The surface this binder covers is mostly nonpolar, a run of prolines and aliphatic side chains with a ring of polar and charged groups at one edge. It belongs to a phage head-tail adaptor from Rhizobiaceae, the kind of protein that helps join a phage's DNA-filled head to its tail; the chain used here may be only one domain of it. The binder is an 89-residue helical miniprotein.

Nothing below was measured in a laboratory: the structures are computed, and each effect was called from how well a structure prediction model rated the interface.

Target sequence: MTGAGQLRERIALEARSMDDDGFGNTFPGGPFVAQFTAPARRQILRGDESVMNAKLTGVQTVVWTIRYQPAVIPMDNTWRVKDLRSGKLYNIVSVEPDERSAFVSIVCKSGINA
Starting binder sequence: SSPLERRQYKRIKELLERLFEKFGISEKDREEIRRSFDEMAERGKDPQYILHKLGQKFNKLPLSYKDRREIGKELAALAKEFEAERAAQ

A model of the two together, with the target as the first chain:
Amino acid sequence: MTGAGQLRERIALEARSMDDDGFGNTFPGGPFVAQFTAPARRQILRGDESVMNAKLTGVQTVVWTIRYQPAVIPMDNTWRVKDLRSGKLYNIVSVEPDERSAFVSIVCKSGINA
Amino acid sequence: SSPLERRQYKRIKELLERLFEKFGISEKDREEIRRSFDEMAERGKDPQYILHKLGQKFNKLPLSYKDRREIGKELAALAKEFEAERAAQ
């Protein structure tokens, strides 16, 4: 399978546990807990502007691609990606499924207070 | 769309109506989500793709984080059933 052969990294998709503000409201303020792991491909967006922005802000845009699975449906921008090889953390900006449900692109920002 | 997909569309619509009632979704928001579903189904979009896009619609509503996560889990559970049905063909 041509697409599957490109997924050489491994990531954990993590969501915060729910917390309570003491007034009956629940919110995702607890520690991050891995919901699932997946084989993935990392693509770092490149270009003179992107590189300069990363130097000024310490933030770089990265796309993680995984094979579609139902576990991706609850994901949103309150979740994060953990690169299991390096331990590096990425904040999720958006989750973009393809229309054929073969792959999912997870647009992330890295480096700052992940 | 295939006969399996048409049956799966019906089950998505049934789930949407249950979610609307369970979480007290406003009539205006129900109408918008129904319209989005109908457009995707008319264009023959994959049922699992539809479930994902609908989850994104619910995530934009003024709901508690707990409710949004619960909705996401229900949508994912249905998507898992659809995945198994496709594999069993």
């Amino acid at each position: 399978m041509t697409g599957a052969g490109q997924l050489r990294e491994r990531i954990a998709l993590e969501a915060r546990s729910m917390d309570d503000d003491g007034f009956g409201n629940t919110f995702p303020g607890g520690p991050f807990v891995a919901q699932f792991t997946a084989p993935a491909r990392r693509q770092i967006l490149r270009g003179d502007e992107s590189v300069m922005n990363a130097k000024l802000t310490g933030v770089q845009t990265v796309v993680w691609t995984i094979r579609y699975q139902p576990a991706v449906i609850p994901m949103d921008n309150t979740w994060r990606v953990k690169d299991l090889r390096s331990g590096k953390l990425y904040n999720i900006v958006s989750v973009e499924p393809d229309e054929r449900s073969a792959f999912v692109s997870i647009v992330c920002k890295s480096g700052i207070n992940a | 769309s295939s006969p399996l997909e048409r049956r799966q569309y019906k089950r998505i619509k049934e789930l949407l109506e249950r979610l609307f009632e369970k979480f007290g979704i406003s009539e205006k928001d129900r109408e918008e989500i129904r319209r989005s579903f109908d457009e995707m189904a008319e264009r023959g979009k994959d049922p699992q793709y539809i479930l994902h896009k609908l989850g994104q619609k619910f995530n934009k509503l003024p709901l508690s984080y707990k409710d949004r996560r619960e909705i996401g889990k229900e949508l994912a559970a249905l998507a898992k059933e659809f995945e198994a049905e496709r594999a069993a063909q």

On the target, Pro70 and Ile73 lie in a helix, Pro97 in a strand, and Met18, Pro28, Tyr68, Pro74, Asp98 and Ser101 in loops. In the starting model, the binder's helix 3 and the loop before it covered Ile73, Pro97 and the polar edge at Asp98, Glu99 and Ser101. Its helix 4 ran past Met18, Pro28, Pro70 and Pro74.

Each round placed one or two swaps on the incumbent, the best design so far. Swaps expected to help were carried forward; otherwise the incumbent stayed. Each heading gives enough to venture a guess.

## Round 1: D46P and L51I

Together, D46P in the loop before helix 3 and L51I within that helix were expected to hurt badly, so the incumbent stayed as it was. The binder's Asp46 had hydrogen-bonded to the target's Ser101, while Leu51 only grazed Ile73. With both swaps in place, the model gave no placement it trusted, so no new contacts can be read. Proline has no polar side chain with which to replace the aspartate's bond, which may be part of the cost, though the pair can't be separated.

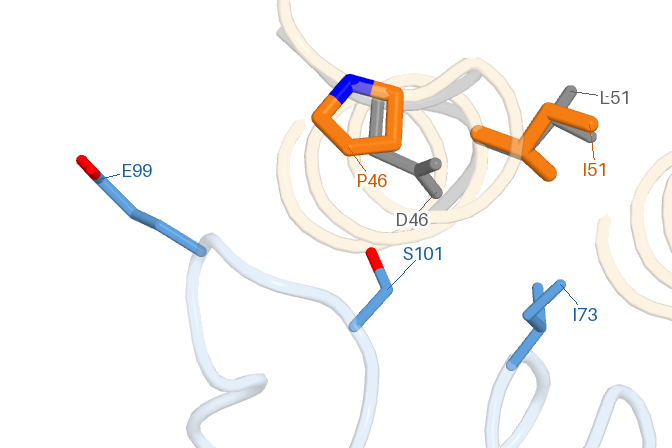
D46P and L51I on the binder, old side chains gray and new ones orange, near Ile73, Glu99 and Ser101 of the target in blue. Each close-up shows one of several predicted models, with close polar atoms joined by dashes; the discussion ignores those that don't recur across predictions.

## Round 2: Y49W and E83D

Y49W in helix 3 and E83D in helix 4 were also expected to hurt badly as a pair, and neither was kept. Tyr49 had lain against the target's Pro97, Asp98 and Glu99, with its backbone hydrogen-bonded to Ser101; Glu83 had rested on Pro70. The altered binder could not be placed with confidence. Tryptophan is aromatic like tyrosine but larger, and may have been too big for the space. E83D keeps the charge on a shorter side chain, and its share of the loss is unknown.

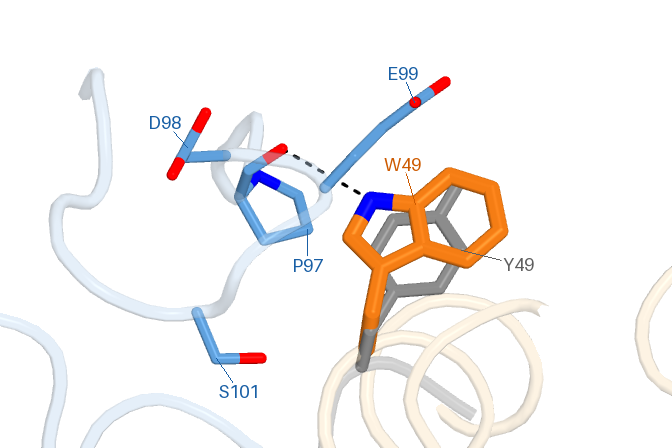
Y49W beside the target's Pro97, Asp98, Glu99 and Ser101.

## Round 3: D46E and A76P

The swaps D46E, in the loop, and A76P, inside helix 4, were expected to hurt badly when combined, leaving the incumbent unchanged. Asp46 had its hydrogen bond to the target's Ser101, and Ala76 sat against Pro74. No reliable placement came back. Proline tends to break a helix when it falls in the middle of one, so A76P is a plausible culprit, but D46E also changed a contacting residue and was not tried alone.

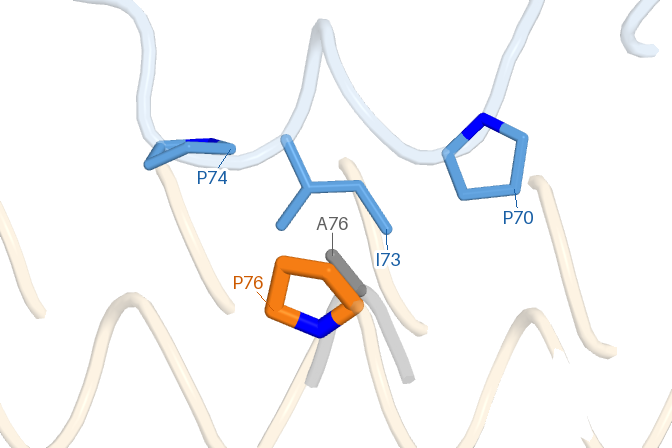
A76P on the binder, near Pro70, Ile73 and Pro74 of the target.

## Round 4: Q48P and K80R

Q48P, near the start of helix 3, and K80R, in helix 4, were together expected to help, and both were carried into the incumbent. The listed contacts hardly explain it: residue 48 touched the target's Tyr68 before and after, and residue 80 stayed on Pro70. K80R also kept the positive charge. One possibility is that proline, well tolerated in a helix's first turn, steadied the binder itself.

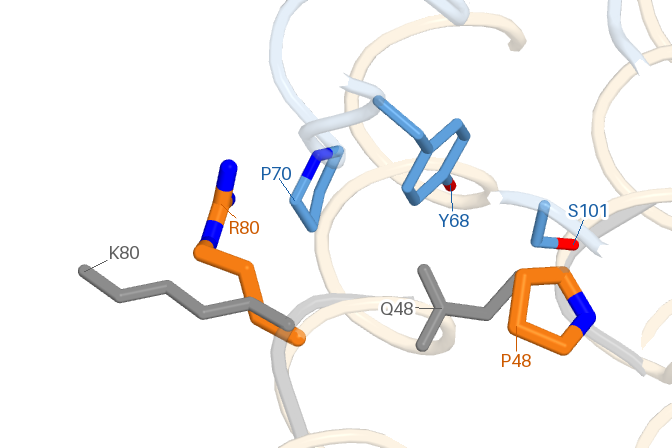
Q48P and K80R, with the target's Tyr68, Pro70 and Ser101.

## Round 5: Q56A

On its own, Q56A in helix 3 was expected to hurt, and the incumbent kept its glutamine. The side chain of Gln56 had hydrogen-bonded to the backbone of the target's Val95. Alanine made no lasting contact there, and the binder's Lys45 also lost its packing against Glu99. Alanine's small nonpolar side chain cannot form such a bond, which probably accounts for at least part of the drop.

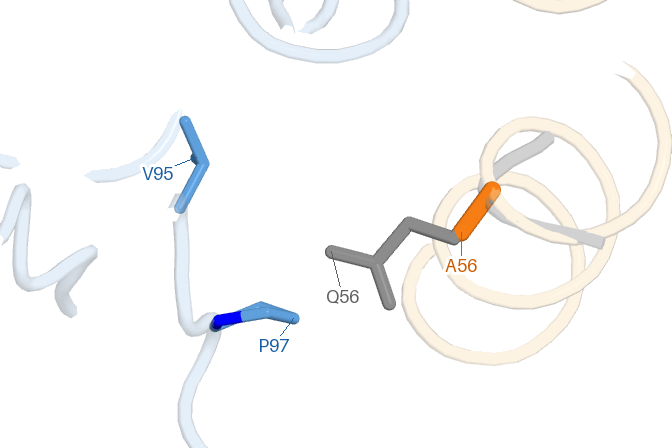
Q56A near Val95 and Pro97 of the target.

## Round 6: A79Y and R80F

Two neighbors in helix 4 changed here, A79Y and R80F, and the pair was expected to hurt badly; the incumbent was left alone. Ala79 and Arg80 had both rested on the target's Pro70. With two aromatic rings in their place, the model lost any placement it trusted. Tyrosine is far bulkier than alanine and may have crowded the contact, though R80F also removed a positive charge, and the round cannot divide the blame.

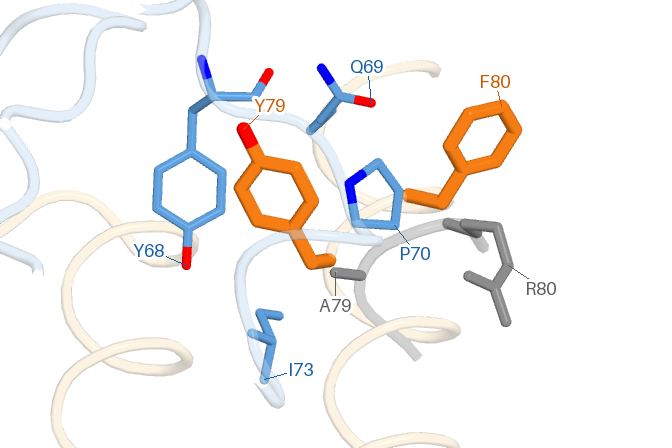
A79Y and R80F beside the target's Tyr68, Gln69, Pro70 and Ile73.

## Round 7: R69V

R69V, a single swap in helix 4, was expected to hurt, so Arg69 remained in the incumbent. The contacts alone would not have suggested this. Arg69 had made only light contact with the target's Arg16, Met18 and Gln35, whereas Val69 sat firmly on Met18, and the binder's Tyr65 gained contact with Phe27. Perhaps a polar, charged side chain is worth more here than extra nonpolar contact.

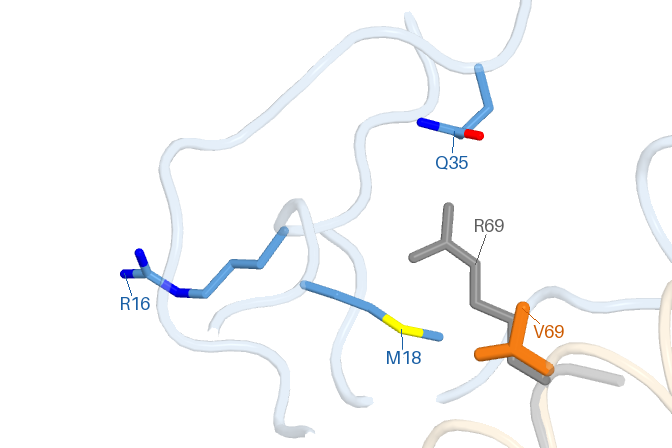
R69V near Arg16, Met18 and Gln35 of the target.

## Round 8: K66L and R69M

Also in helix 4, K66L and R69M were jointly expected to hurt, and the incumbent did not change. Leu66 stayed on the target's Met18, just as Lys66 had. Met69 lost the light contacts of Arg69, while the binder's Ala76 picked up Pro70 and Ile73. The swaps removed two positive charges, and that loss may outweigh the nonpolar gains. Which of the two mattered more is unresolved.

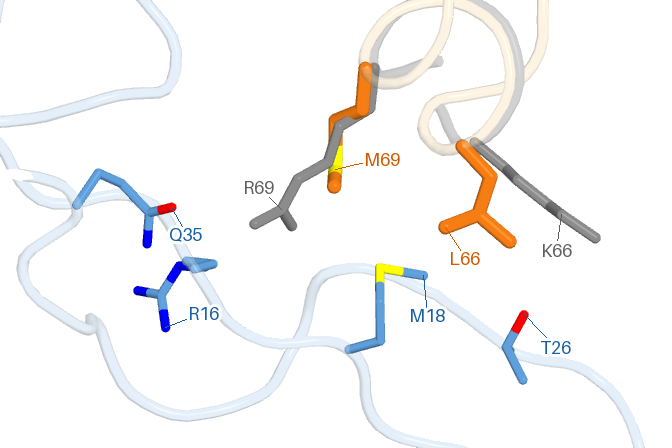
K66L and R69M with the target's Arg16, Met18, Thr26 and Gln35.

## Round 9: S36L and G55M

S36L in helix 2 and G55M in helix 3 were expected to help as a pair, and the incumbent took on both. Residue 36 had no lasting contact with the target before or after. Residue 55 went from none to packing on Ile73. A nonpolar side chain meeting a nonpolar isoleucine is a reasonable explanation, but S36L could have contributed in some way the contacts don't show.

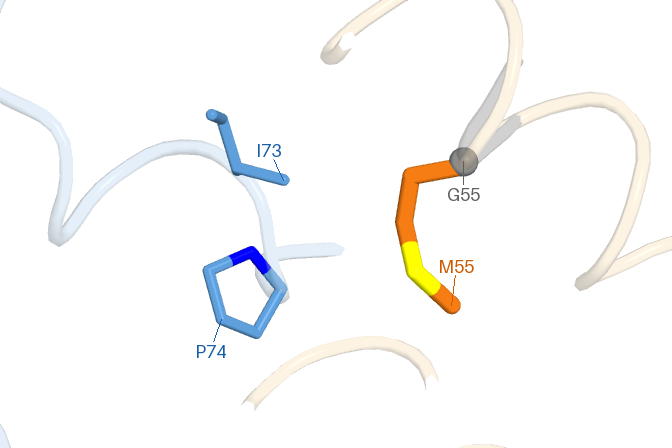
G55M near Ile73 and Pro74 of the target.

## Round 10: A79G

Trimming alanine to glycine in helix 4, the swap A79G was expected to hurt, and the incumbent kept Ala79. Contact with the target's Pro70 shrank to a light touch, and a new one between the binder's Leu51 and Ile73 did not make up for it. Glycine has no side chain to offer Pro70, the likeliest reason for the loss.

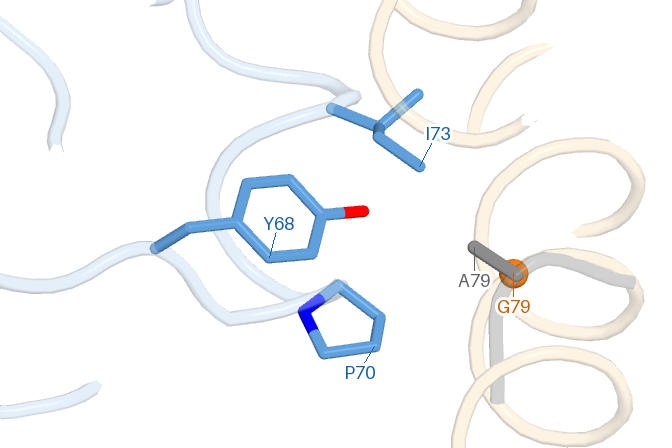
A79G beside the target's Tyr68, Pro70 and Ile73.

## Round 11: A76F and A79Y

A76F and A79Y, both in helix 4, were together expected to hurt badly, and the incumbent stood. Ala76 had rested on the target's Pro74, and Ala79 on Pro70. Once both became large aromatics, no trustworthy placement remained. Crowding is again the simplest guess, since small side chains had been lying close to the target at both points.

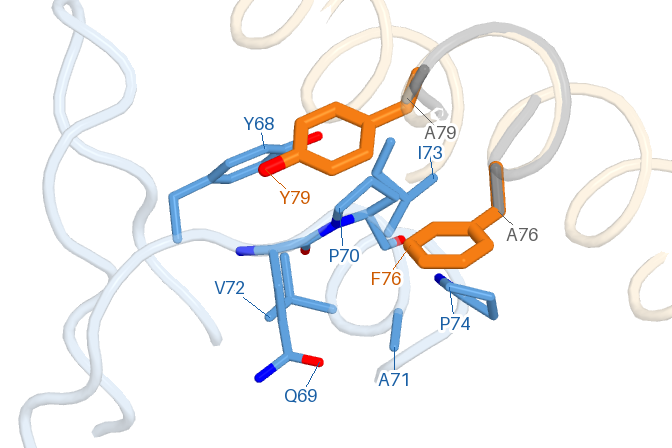
A76F and A79Y laid onto the earlier design's pose, with Pro70, Ile73 and Pro74 among the target residues drawn.

## Round 12: Y49L

By itself, Y49L in helix 3 was expected to hurt, so Tyr49 stayed in the incumbent. Leucine kept the contacts with the target's Pro97 and Glu99 but lost Asp98 and the backbone hydrogen bond to Ser101. Elsewhere on the binder, His52 let go of Val72, and Arg69 lost a hydrogen bond to the backbone of Arg16. Leucine is nonpolar but has neither the ring nor the hydroxyl of tyrosine, and it may hold this edge less well.

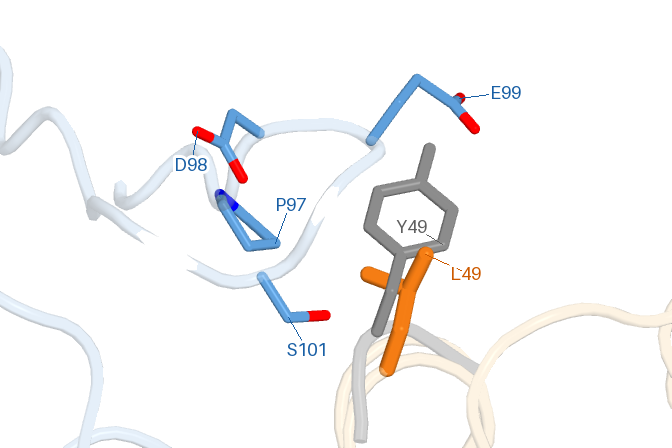
Y49L near the target's Pro97, Asp98, Glu99 and Ser101.

## Round 13: Q56V and G72I

The pair Q56V, in helix 3, and G72I, in helix 4, was expected to hurt badly; the incumbent carried on unaltered. Gln56 had its side-chain hydrogen bond to the backbone of the target's Val95, and Gly72 lightly touched Ile73 and Pro74. The new version had no dependable placement. Valine, like alanine, cannot replace glutamine's bond, but the much larger side chain at 72 may have done as much harm or more.

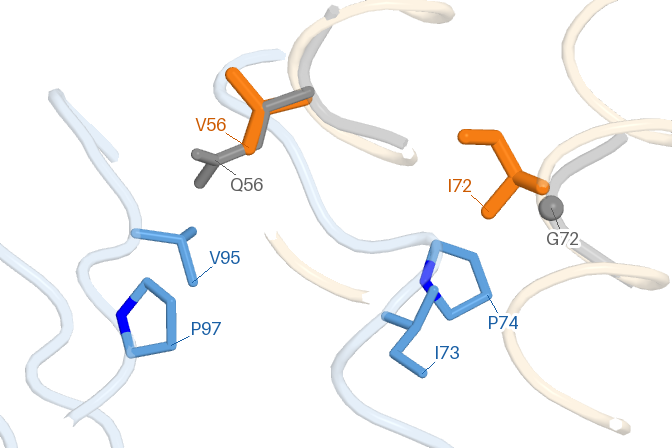
Q56V and G72I laid onto the earlier design's pose, near the target's Ile73, Pro74, Val95 and Pro97.

## Round 14: Y49D and Q56M

In helix 3, Y49D and Q56M were expected to hurt badly in combination, and neither entered the incumbent. Tyr49 had covered the target's Pro97, Asp98 and Glu99, and Gln56 had bonded to the backbone of Val95. The model could not settle the altered binder on the target. Aspartate would bring a negative charge near two others, Asp98 and Glu99, and repulsion may have contributed, alongside whatever Q56M cost.

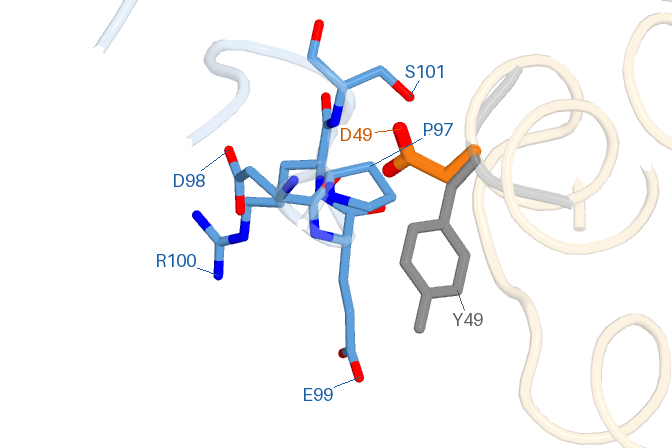
Y49D laid onto the earlier design's pose, beside Pro97, Asp98, Glu99 and Ser101 of the target.

## Round 15: Y65R and E83D

Y65R and E83D, both in helix 4, were expected to hurt badly together, and the incumbent was retained. Tyr65 had packed on the target's Met18 and Pro28, and Glu83 on Pro70. Neither new contact could be read, for want of a credible placement. Putting a charged arginine where an aromatic ring met two nonpolar residues is a likely cost. E83D had now been part of two poor pairs without ever being tested alone.

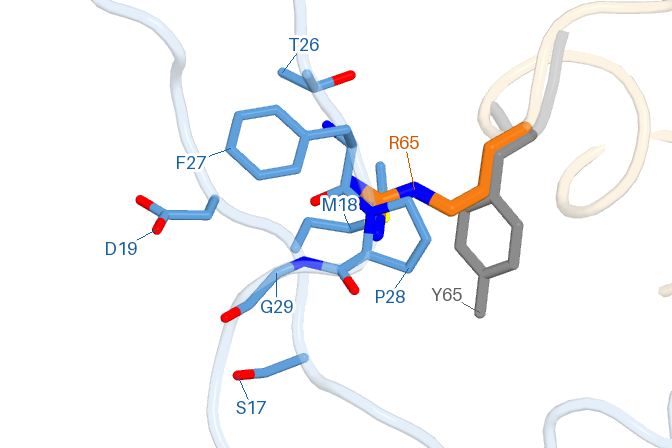
Y65R laid onto the earlier design's pose, with the target's Met18, Phe27 and Pro28 among the residues drawn.

## Round 16: H52M and Y65K

H52M in helix 3 and Y65K in helix 4 were expected to hurt badly as a pair, so the incumbent kept His52 and Tyr65. His52 had touched the target's Val72, Ile73 and Pro97; Tyr65 had covered Met18 and Pro28. Again the model offered no placement worth trusting. Lysine, like arginine before it, put a charge against a nonpolar pair, which may explain much of the loss, but H52M was not separated from it.

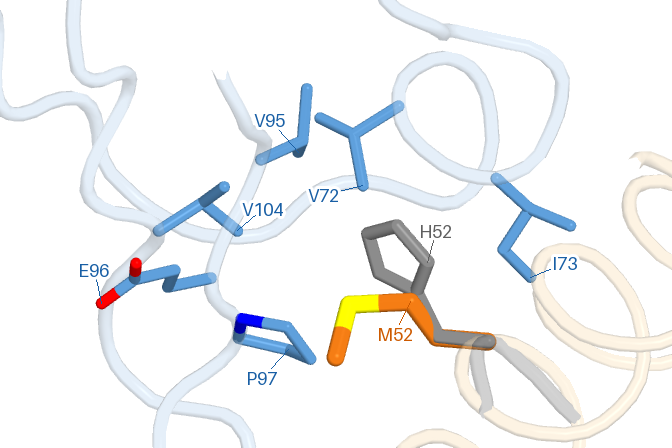
H52M laid onto the earlier design's pose, near Val72, Ile73 and Pro97 of the target.

## Round 17: H52I

H52I, alone in helix 3, was expected to help, and it joined the incumbent. Ile52 kept the target's Pro97, gained Tyr68, and gave up Val72 and Ile73. Around it on the binder, Leu51 now packed on Ile73, and Lys53 reached Pro97 and formed a salt bridge with Glu96, while Tyr49 lost Asp98 and Glu99. A nonpolar side chain probably suits this mostly nonpolar spot better than histidine.

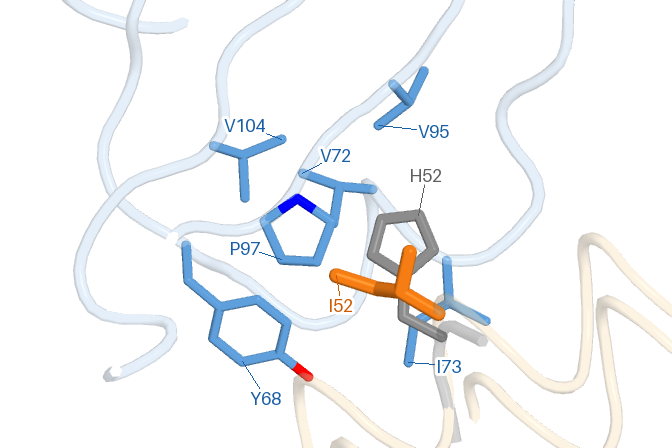
H52I with the target's Tyr68, Val72, Ile73 and Pro97.

## Round 18: M55A

Shortening residue 55 of helix 3, the swap M55A was expected to make little difference, and the incumbent kept its methionine. Both side chains packed on the target's Ile73, and with alanine the binder's Asn59 gained a hydrogen bond to Asp76. Since both residues are nonpolar, either may serve here. Methionine's extra length therefore may not be what mattered when G55M came in with S36L.

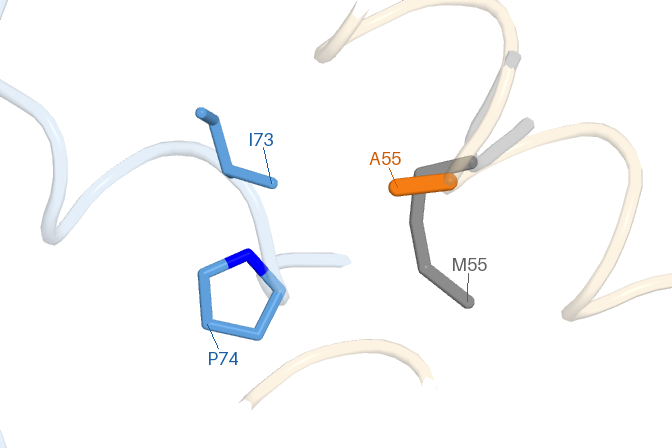
M55A near Ile73 and Pro74 of the target.

## The design that came out ahead

The best design overall was the incumbent after H52I. It carried Q48P, K80R, S36L, G55M and H52I, and was predicted to be a large improvement on the start, with a confidently modelled interface.

Final binder sequence: SSPLERRQYKRIKELLERLFEKFGISEKDREEIRRLFDEMAERGKDPPYILIKLMQKFNKLPLSYKDRREIGKELAALAREFEAERAAQ

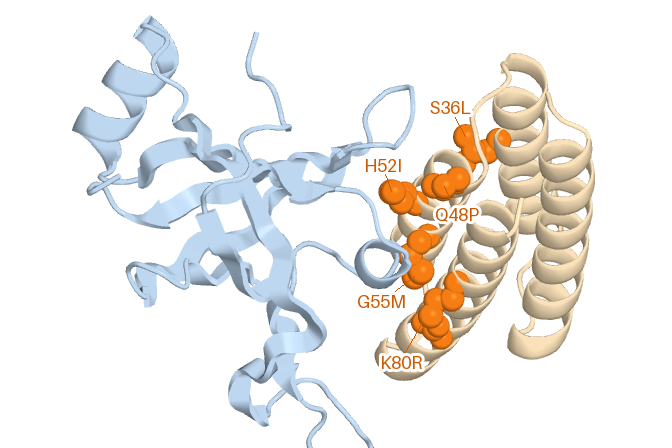
The whole final complex, target pale blue and binder pale orange, with the side chains that differ from the start as orange spheres.

## What this target wants from a binder

The predictions favor a nonpolar center on helix 3. Isoleucine at 52, against Tyr68 and Pro97, has the clearest support because it was tested alone. A nonpolar residue at 55 can meet Ile73, and methionine and alanine looked about equal there.

Around that center, specific polar contacts seem worth keeping. Gln56 should retain its side-chain hydrogen bond to the backbone of Val95: alanine alone was expected to hurt, and valine and methionine each sat in a failing pair. Tyr49 is best left as tyrosine, since leucine alone was expected to hurt, and tryptophan and aspartate fared badly in pairs. Asp46, bonded to Ser101, is a sensible residue to keep, though it was changed only alongside other swaps.

On helix 4, position 79 favors alanine against Pro70. Glycine alone was expected to hurt, and tyrosine failed in both of its pairs. Ala76, facing Pro74, probably also wants to stay small and helix-friendly, on evidence from pairs only. Tyr65 appears to suit Met18 and Pro28, with charged replacements best avoided. Arg69 is worth holding even where its contacts look slight, because valine alone was expected to hurt.

Proline deserves care: it was accepted near the start of helix 3, but was part of a failing pair in the middle of helix 4. The predictions, then, favor modest nonpolar side chains at the center, an aromatic at each of positions 49 and 65, small residues where helix 4 runs close to the target, and the polar contacts left intact. Whether any of these designs truly binds remains untested.